Target, PqqA binding protein: MSSPSKNDIPCLSKLYRLQWEKAQDAYVLLYPEGMVKLNESAGEILSRVDGTKSISCITEELEKKFGVADLLDDVLSFVELANQQGWLISDKANGEEKVDNN

Starting binder, a nanobody (VHH): QVQLQESGGGLVQPGGSLRLSCAASGFTFRVYTMSWVRQAPGEGREWVSSIRPYSGTTYYADSVKGRFTIARDNVKNTLYLLMDSLKSDDTAVYYCARHIPLFFGDDISWGQGTQVTVSS

Computed backbone of the complex, before any changes:
């Protein structure tokens, strides 16, 4: 998986389900063998990773919601780290690449 | 384990120059915002400069603008601070810092620091 770009449209791998967990007061990622508890920023980004929004679109939504600027690099960093964990798949403009978490 | 190792500090006369280095290991260096932070004797920590991972955008405290240059080498996993026109007020321990990419507050990893002393 190459580095993400602002025009990429990430999607959660079908091996994972994002869920709000009231007992944990946090978002979690569920998978067959367990779960990952997410911090607030990860939850805010992943709840917008629905296969329809580019990274730049996700960034603009977060900047508007939280009244801050210059979040693009932070969203890109998160997406690259999430890709390394196998949480996401992405359709890139230069080819058909899909990453399943095994 | 995240490791940050600073080097390149020393004693220099006013107007002199130094280049600090921070060798990074134990994490994917190229995806993090990196910073230099300094602490003068008897003072709190003061942010000096930051560099973004993808855009390469650099930021500087007003006290160092025009004199210091931050850079990174993502192949060598090394952060740099080129310090020119040094003044006595620049005397401090300089720390390399890694920021977690979060907008709700930073979880920061720190190096051990390198001493810079500017004295005539």
């Amino acid at each position: 998986m190459s580095s993400p770009s602002k025009n990429d449209i990430p999607c959660l791998s079908k091996l994972y389900r994002l869920q709000w967990e009231k007992a944990q007061d946090a978002y979690v990622l569920l998978y067959p063998e367990g779960m990952v508890k997410l911090n607030e920023s990860a939850g805010e980004i992943l709840s917008r990773v629905d296969g329809t929004k580019s990274i730049s679109c996700i960034t603009e939504e977060l900047e508007k919601k939280f009244g801050v600027a210059d979040l693009l690099d932070d969203v890109l960093s998160f997406v690259e780290l999430a890709n390394q964990q196998g949480w996401l798949i992405s359709d890139k403009a230069n080819g058909e690449e899909k990453v399943d978490n095994n | 384990q995240v490791q940050l190792q600073e080097s390149g500090g020393g004693l220099v006369q006013p107007g002199g120059s130094l280049r600090l280095s921070c060798a990074a290991s134990g994490f994917t260096f190229r995806v993090y915002t990196m910073s230099w932070v300094r602490q003068a004797p008897g003072e709190g920590r003061e942010w000096v400069s930051s560099i973004r991972p993808y855009s390469g955008t650099t930021y500087y405290a007003d006290s160092v603008k025009g004199r210091f240059t931050i850079a990174r080498d993502n192949v060598k996993n090394t952060l740099y601070l080129l310090m020119d026109s040094l003044k006595s007020d620049d005397t401090a321990v300089y720390y390399c810092a890694r920021h977690i990419p979060l907008f709700f507050g930073d979880d920061i990893s720190w190096g051990q620091g390198t001493q810079v002393t500017v004295s005539s």

The site is mostly helical. On the target, acidic D70, D73, D74 and E80 lie along a stretch that also holds L76, S77 and L81, while L62, F66 and L71 form a hydrophobic patch near E40, S41 and E44. The nanobody meets this surface with all three binding loops, CDR1, CDR2 and CDR3. Numbering is sequential along each chain, not by an antibody scheme.

All structures and binding effects here are inferred by computation, not observed. Each design makes changes to the template, the best nanobody so far, and is compared with it.

## Design 1: Y54R

In CDR2, Y54 rests against target D73, L76 and S77 and hydrogen-bonds to E80, while its backbone bonds to D73. Is Y54R predicted to favour or disfavour binding?

It strongly disfavours predicted binding. No reliable bound structure emerges, so new contacts are unknown. Arginine might seem suited to acidic neighbours, but probably cannot replace the ring's fit against the helix.

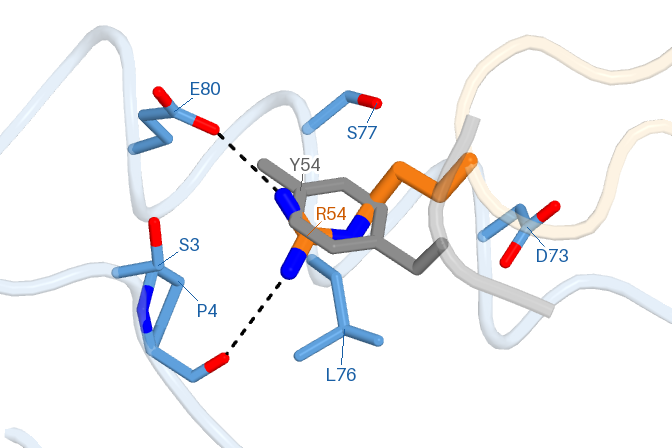
Y54R with target S3, P4, D73, L76, S77 and E80, showing the old side chain in gray, the new in orange and target residues in blue. In every panel, a dashed line is a polar contact in that particular model; the text follows the consensus of the predictions, so the two can differ.

## Design 2: Y54R and F104K

Y54R removes the ring beside target L76 and S77, while F104K replaces a CDR3 ring touching target E40, S41, E44 and F66. Is the expected result a stronger binder than the template, or a weaker one?

A much weaker one is expected. Its placement is uncertain, and since Y54R alone could account for the loss, this says little about K104.

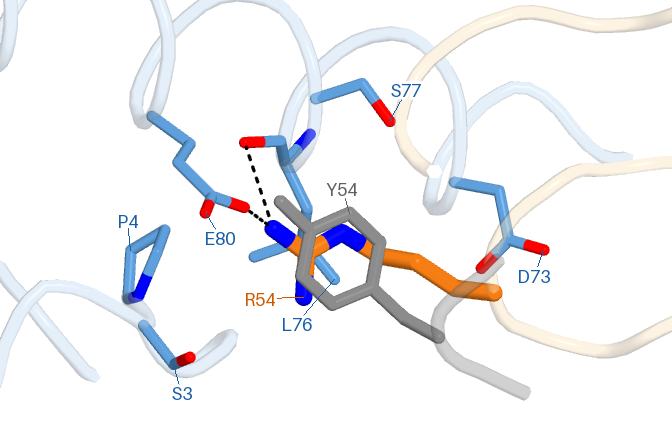
Y54R with target D73, L76, S77 and E80.

## Design 3: Y54V and L102N

Y54V shortens the side chain that reaches target E80, and L102N makes a CDR3 contact with target S41 polar. How does the pair alter modelled binding?

It erodes modelled binding severely. The new contacts cannot be established. Valine lacks tyrosine's reach and hydroxyl, a plausible cause, though N102 may contribute.

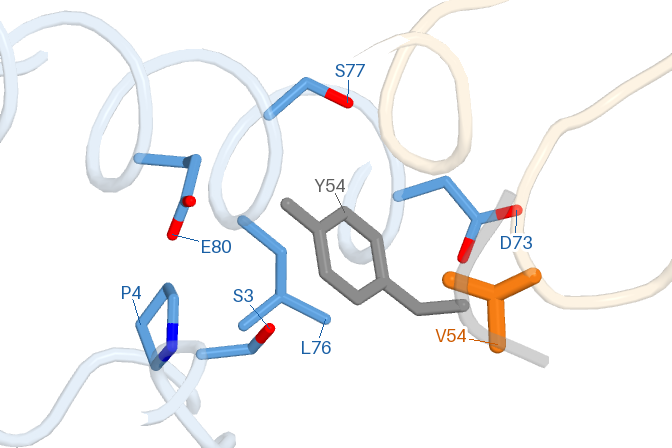
Y54V with target D73, L76, S77 and E80.

## Design 4: I100L

I100, in CDR3, makes no consistent contact with the target. In which direction is I100L predicted to shift affinity?

Neither; predicted affinity is about unchanged, and the template stays. L100 also lacks a steady partner, and nanobody F103 loses its contact with target I45. Exchanging similar hydrophobic residues off the contact surface seems to matter little in this loop.

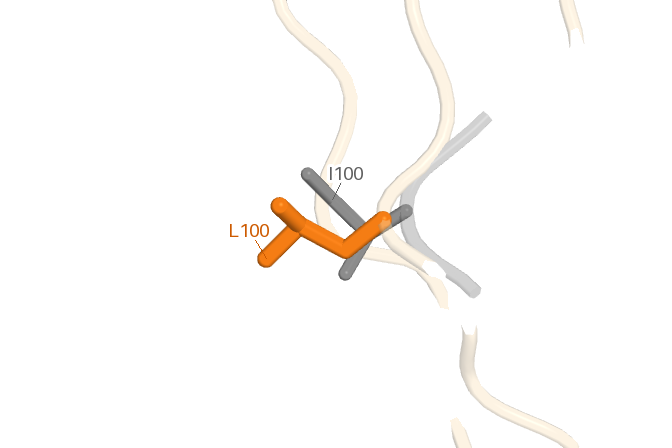
I100L, with no target residue near enough to draw.

## Design 5: L102F

L102 leans on target S41. If L102F goes into the binder, is the modelled complex more or less stable?

It is modelled as about equally stable, so the change is not kept. F102 touches target L71 and D74, and its backbone hydrogen-bonds to S41. These added contacts bring no evident gain, perhaps because accommodating a ring beside an acid has its own cost.

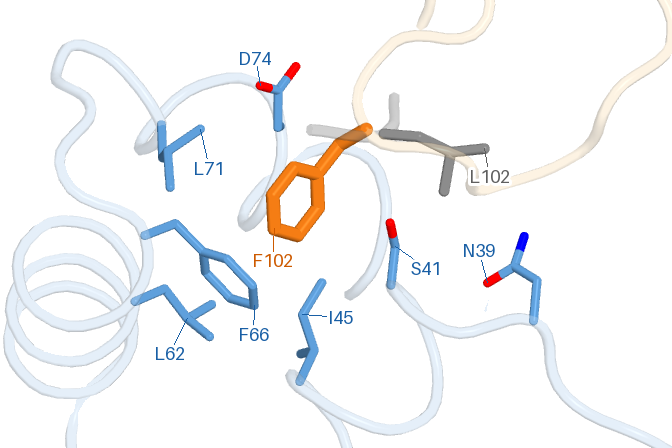
L102F with target S41, F66, L71 and D74.

## Design 6: R30K and P101T

R30, in CDR1, forms a salt bridge with target E80 and a hydrogen bond with S3. P101, in CDR3, lies against target D74 and S77. Can R30K with P101T be ordered without expecting to lose binding?

No, binding is predicted to drop. There is no dependable structure to inspect. Lysine keeps the charge but offers fewer hydrogen bonds, and threonine lacks proline's rigidity; either could matter.

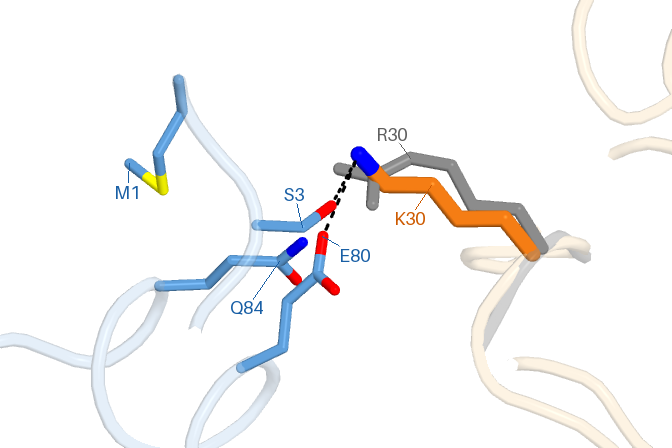
R30K with target M1, S3, E80 and Q84.

## Design 7: R52S

R52, in CDR2, forms salt bridges with target D70 and D74, hydrogen-bonds to the D70 backbone and touches D73. Does R52S favour or disfavour computed binding?

It disfavours computed binding. Although the bound arrangement is unresolved, short, neutral serine presumably leaves this acidic cluster without its positive partner.

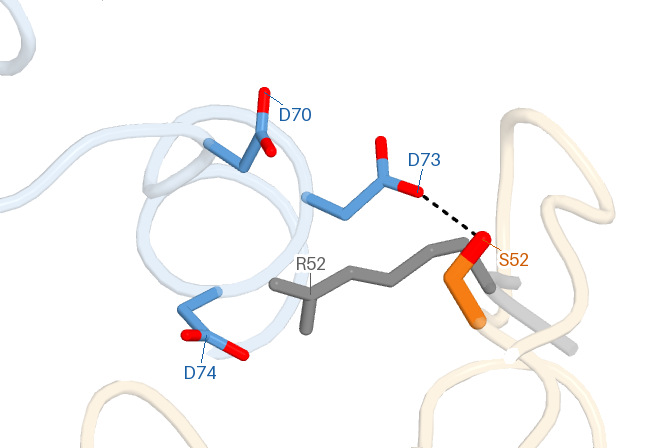
R52S with target D70, D73 and D74.

## Design 8: R52W and L102T

R52W replaces the partner of target D70 and D74 with a bulky ring, and L102T puts a small polar residue where leucine touches target S41. Which better describes the prediction, a stronger binder or a weaker one?

A far weaker binder is predicted, with no trustworthy placement. Tryptophan cannot form salt bridges and may crowd the acids, but its effect cannot be separated from that of T102.

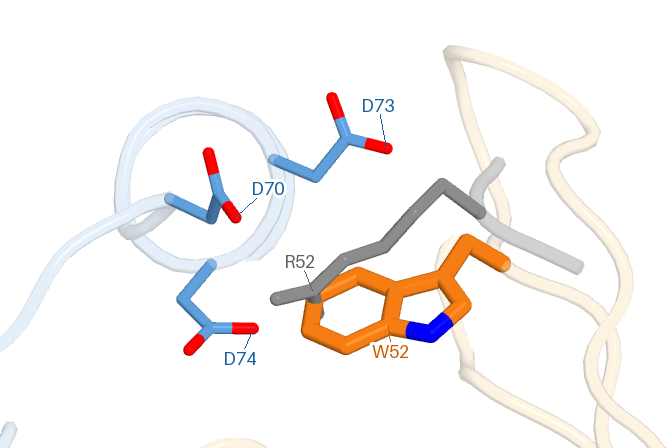
R52W with target D70, D73 and D74.

## Design 9: V31K

V31, in CDR1, nestles against target E80 and L81, with a backbone hydrogen bond to S77. What is V31K expected to do to binding?

It is expected to erode binding sharply. No contacts can be assigned with confidence. Lysine could in principle pair with target E80, but a long, charged chain probably suits this close packing poorly.

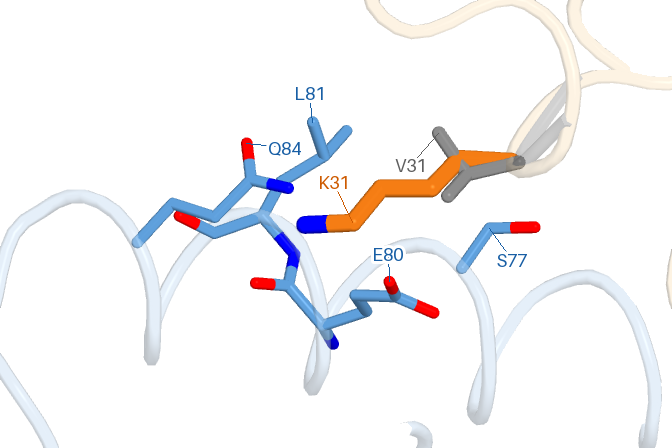
V31K, laid onto the template's pose, with target S77, E80, L81 and Q84.

## Design 10: R52N and L102H

R52N puts an amide in place of the charge facing target D70 and D74, and L102H replaces the leucine beside target S41. Which way does predicted affinity move?

Downward; affinity is predicted to drop. The new interface is unclear. Lost salt bridges would fit the result for R52S, although H102 is not tested alone.

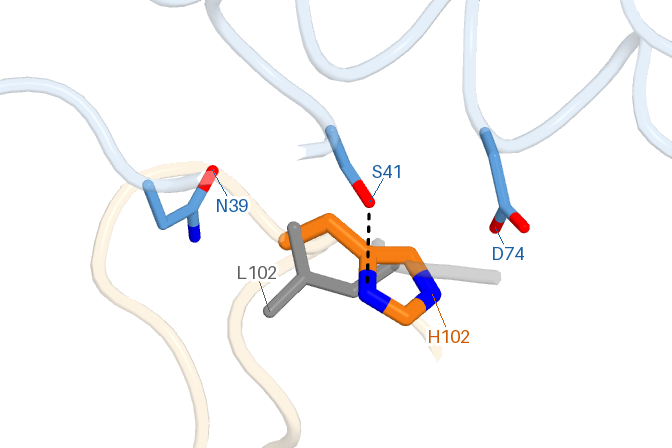
L102H with target N39, S41 and D74.

## Design 11: Y32N and P101V

Y32, in CDR1, touches target L81, and P101 meets target D74 and S77. With Y32N and P101V, is the computed complex more or less stable?

It is computed to be less stable, and its geometry is uncertain. Asparagine may cover the target's leucine poorly, valine may reshape CDR3, or both.

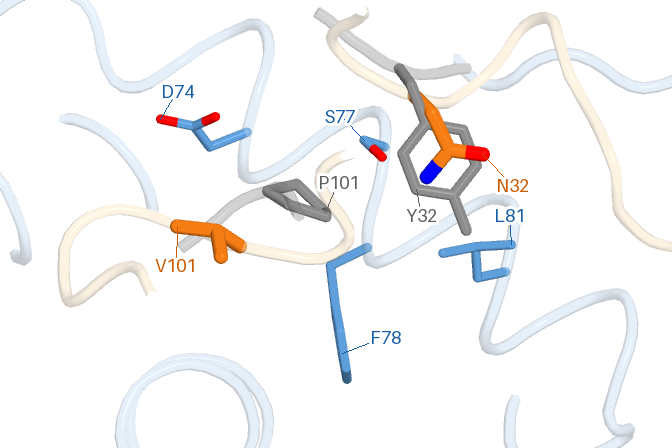
P101V and Y32N with target D74, S77, F78 and L81.

## Design 12: P53H

P53 sits against target D73, between the CDR2 residues R52 and Y54. Can P53H be made without a predicted cost to binding?

No, predicted binding falls steeply. No convincing complex is found. Proline probably holds the turn that aims both neighbours at the target, and the larger histidine may also be hard to fit.

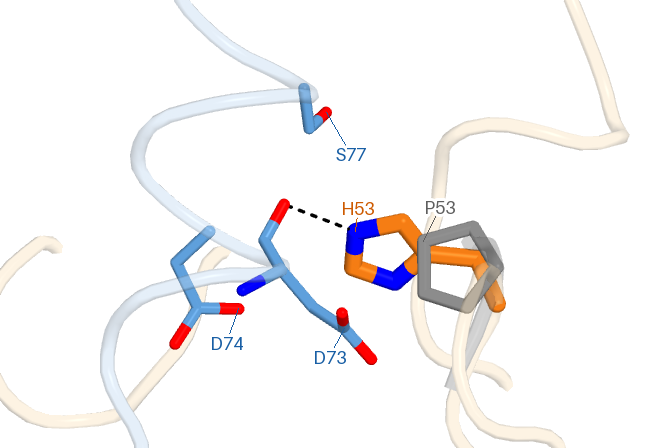
P53H with target D73, D74 and S77.

## Design 13: R30S and F103L

R30 pairs with target E80 and S3, while F103, in CDR3, settles among target S41, I45, L62, F66 and L71. Are R30S and F103L together expected to favour or disfavour binding?

They are expected to disfavour it. The new contacts are undetermined. Serine gives up a salt bridge and leucine probably covers less of the hydrophobic patch, but their shares of the loss are unknown.

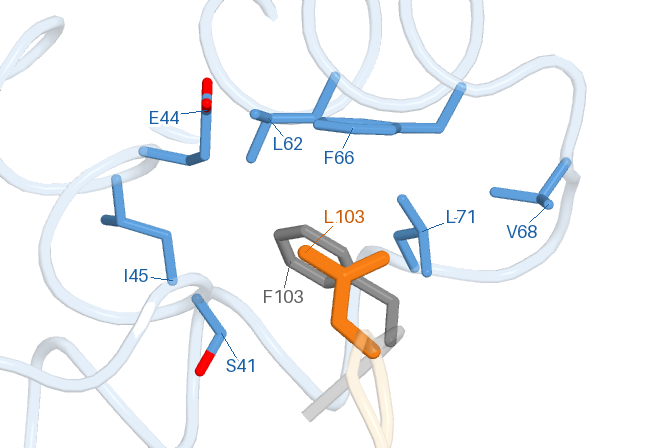
F103L with target S41, I45, L62, F66 and L71.

## Design 14: V31N

V31N puts a polar residue of similar size where valine meets target E80 and L81. Is this modelled as a stronger binder than the template, or a weaker one?

It is modelled as much weaker, with no settled position on the target. Taken with V31K, this suggests that valine's nonpolar, branched shape matters, and being small is not enough.

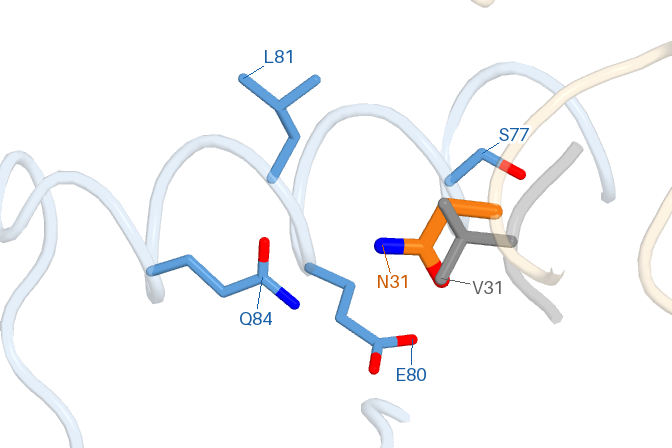
V31N with target S77, E80, L81 and Q84.

## Design 15: P53Y and Y54F

P53Y enlarges the residue against target D73, and Y54F removes the hydroxyl that bonds to target E80. How is binding predicted to respond?

Predicted binding is greatly eroded, and no reliable interface emerges. Given P53H, replacing the proline may be enough, so the value of the hydroxyl remains open.

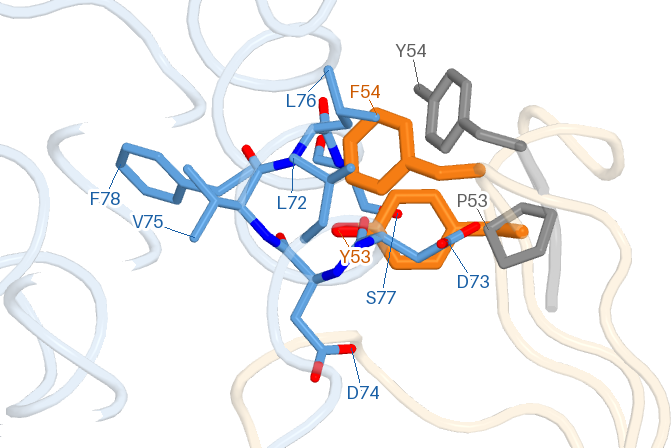
Y54F and P53Y, laid onto the template's pose, with target D73, D74, L76 and S77.

## Design 16: Y54T and F104H

Y54T trims the residue lying on target L76 and S77, and F104H makes the ring beside target E40 and F66 more polar. In which direction is affinity expected to shift?

Downward; a large drop is expected. The binder cannot be placed with confidence. The loss resembles those of other designs lacking Y54, though H104 may add to it.

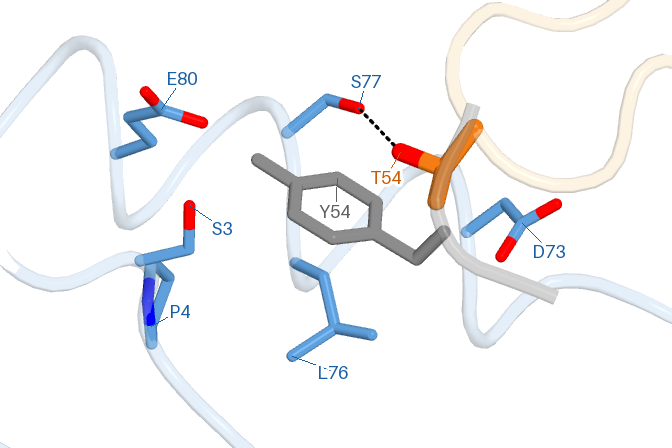
Y54T with target D73, L76, S77 and E80.

## Design 17: L102G and F104K

L102G removes the side chain touching target S41, and F104K puts a positive charge where a ring meets target E40, S41, E44 and F66. If both go in, is the predicted complex more or less stable?

It is predicted to be far more stable, and this design becomes the template. The G102 backbone hydrogen-bonds to target D74, while K104 forms a salt bridge with target E40 and still touches F66. Glycine may let the loop bend toward the aspartate, and lysine offers both a charged tip and a nonpolar stem. Neither change is tested alone, so the credit belongs to the pair.

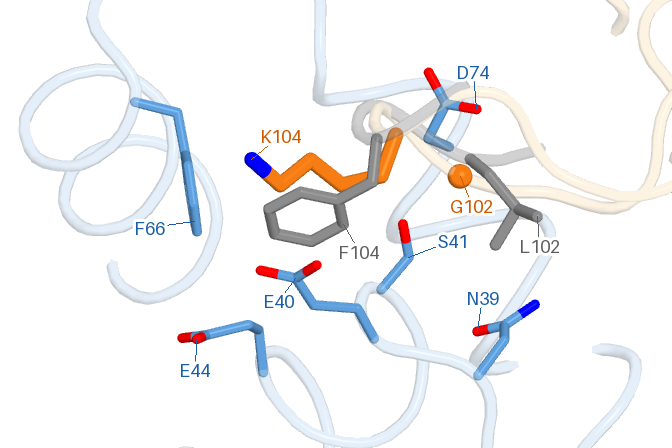
F104K and L102G with target E40, S41, E44, F66 and D74.

## Design 18: Y54R

With G102 and K104 in the template, Y54 still contacts target D73, L76, S77 and E80. Can Y54R now be ordered without expecting a loss?

No, predicted binding again drops heavily, leaving no credible bound structure. The revised CDR3 apparently cannot make up for losing this tyrosine.

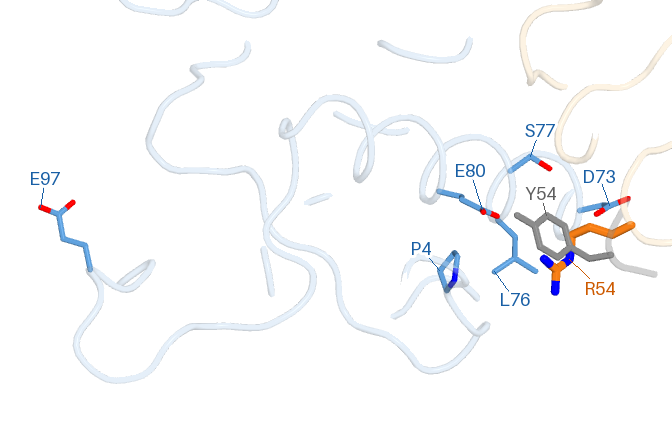
Y54R with target P4, D73, L76, S77 and E80.

## Design 19: I100L

In the current template, I100 only grazes target N39. Does I100L favour or disfavour predicted binding?

It favours predicted binding and is kept. L100 likewise just brushes target N39, so its contacts do not explain the gain. Since the same change is neutral in design 4, leucine may suit the shape CDR3 takes with G102 and K104.

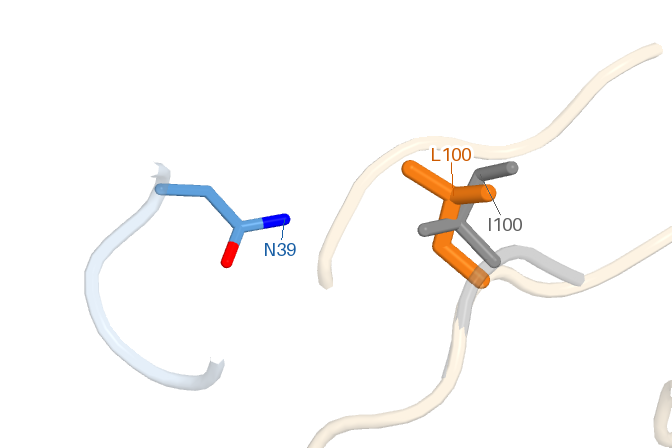
I100L with target N39.

## What the target wants

Design 19 is the best overall, carrying I100L, L102G and F104K. It is predicted to bind far better than the starting nanobody, with a confidently modelled interface.

Its sequence: QVQLQESGGGLVQPGGSLRLSCAASGFTFRVYTMSWVRQAPGEGREWVSSIRPYSGTTYYADSVKGRFTIARDNVKNTLYLLMDSLKSDDTAVYYCARHLPGFKGDDISWGQGTQVTVSS

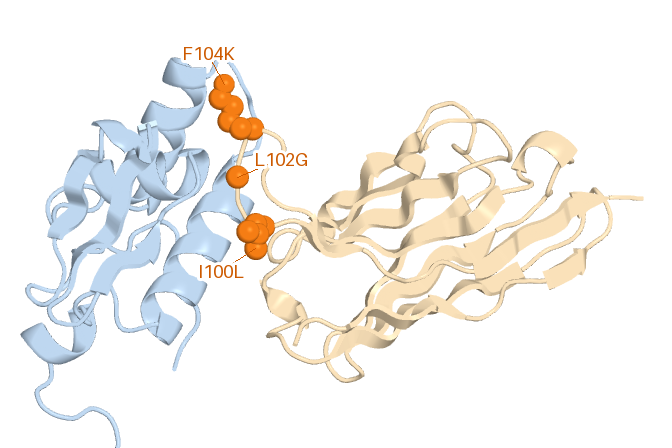
The final complex, with the target in pale blue, the binder in pale orange and side chains that differ from the start as orange spheres.

The predictions favour keeping CDR1 and CDR2 intact. Single changes make the clearest case for compact, nonpolar V31 against target E80 and L81, positive R52 beside target D74, rigid P53 against target D73, and aromatic Y54 across target L76 and S77. Nanobody S55 and Y59 add hydrogen bonds to target D73 and D70 respectively, but are never varied.

Paired changes give less direct support for nanobody R30 opposite target E80, Y32 on target L81, P101 against the same helix, and the F103 ring on target L62, F66 and L71.

The predicted gains come from CDR3: glycine at 102 together with lysine at 104, then leucine at 100 in that setting. In the final model, G102 keeps its bond to target D74, and both D106 and the F103 backbone hydrogen-bond to target S41. K104 still touches target E40 and F66, but its salt bridge is absent, so charge pairing is unlikely to be the whole explanation.

The predictions argue against removing the charge at binder position 52, adding bulk at 53, making 31 polar or giving up the tyrosine at 54. They also discourage adding positive charge merely because the site is acidic, since at 31 and 54 the existing fit appears to matter more.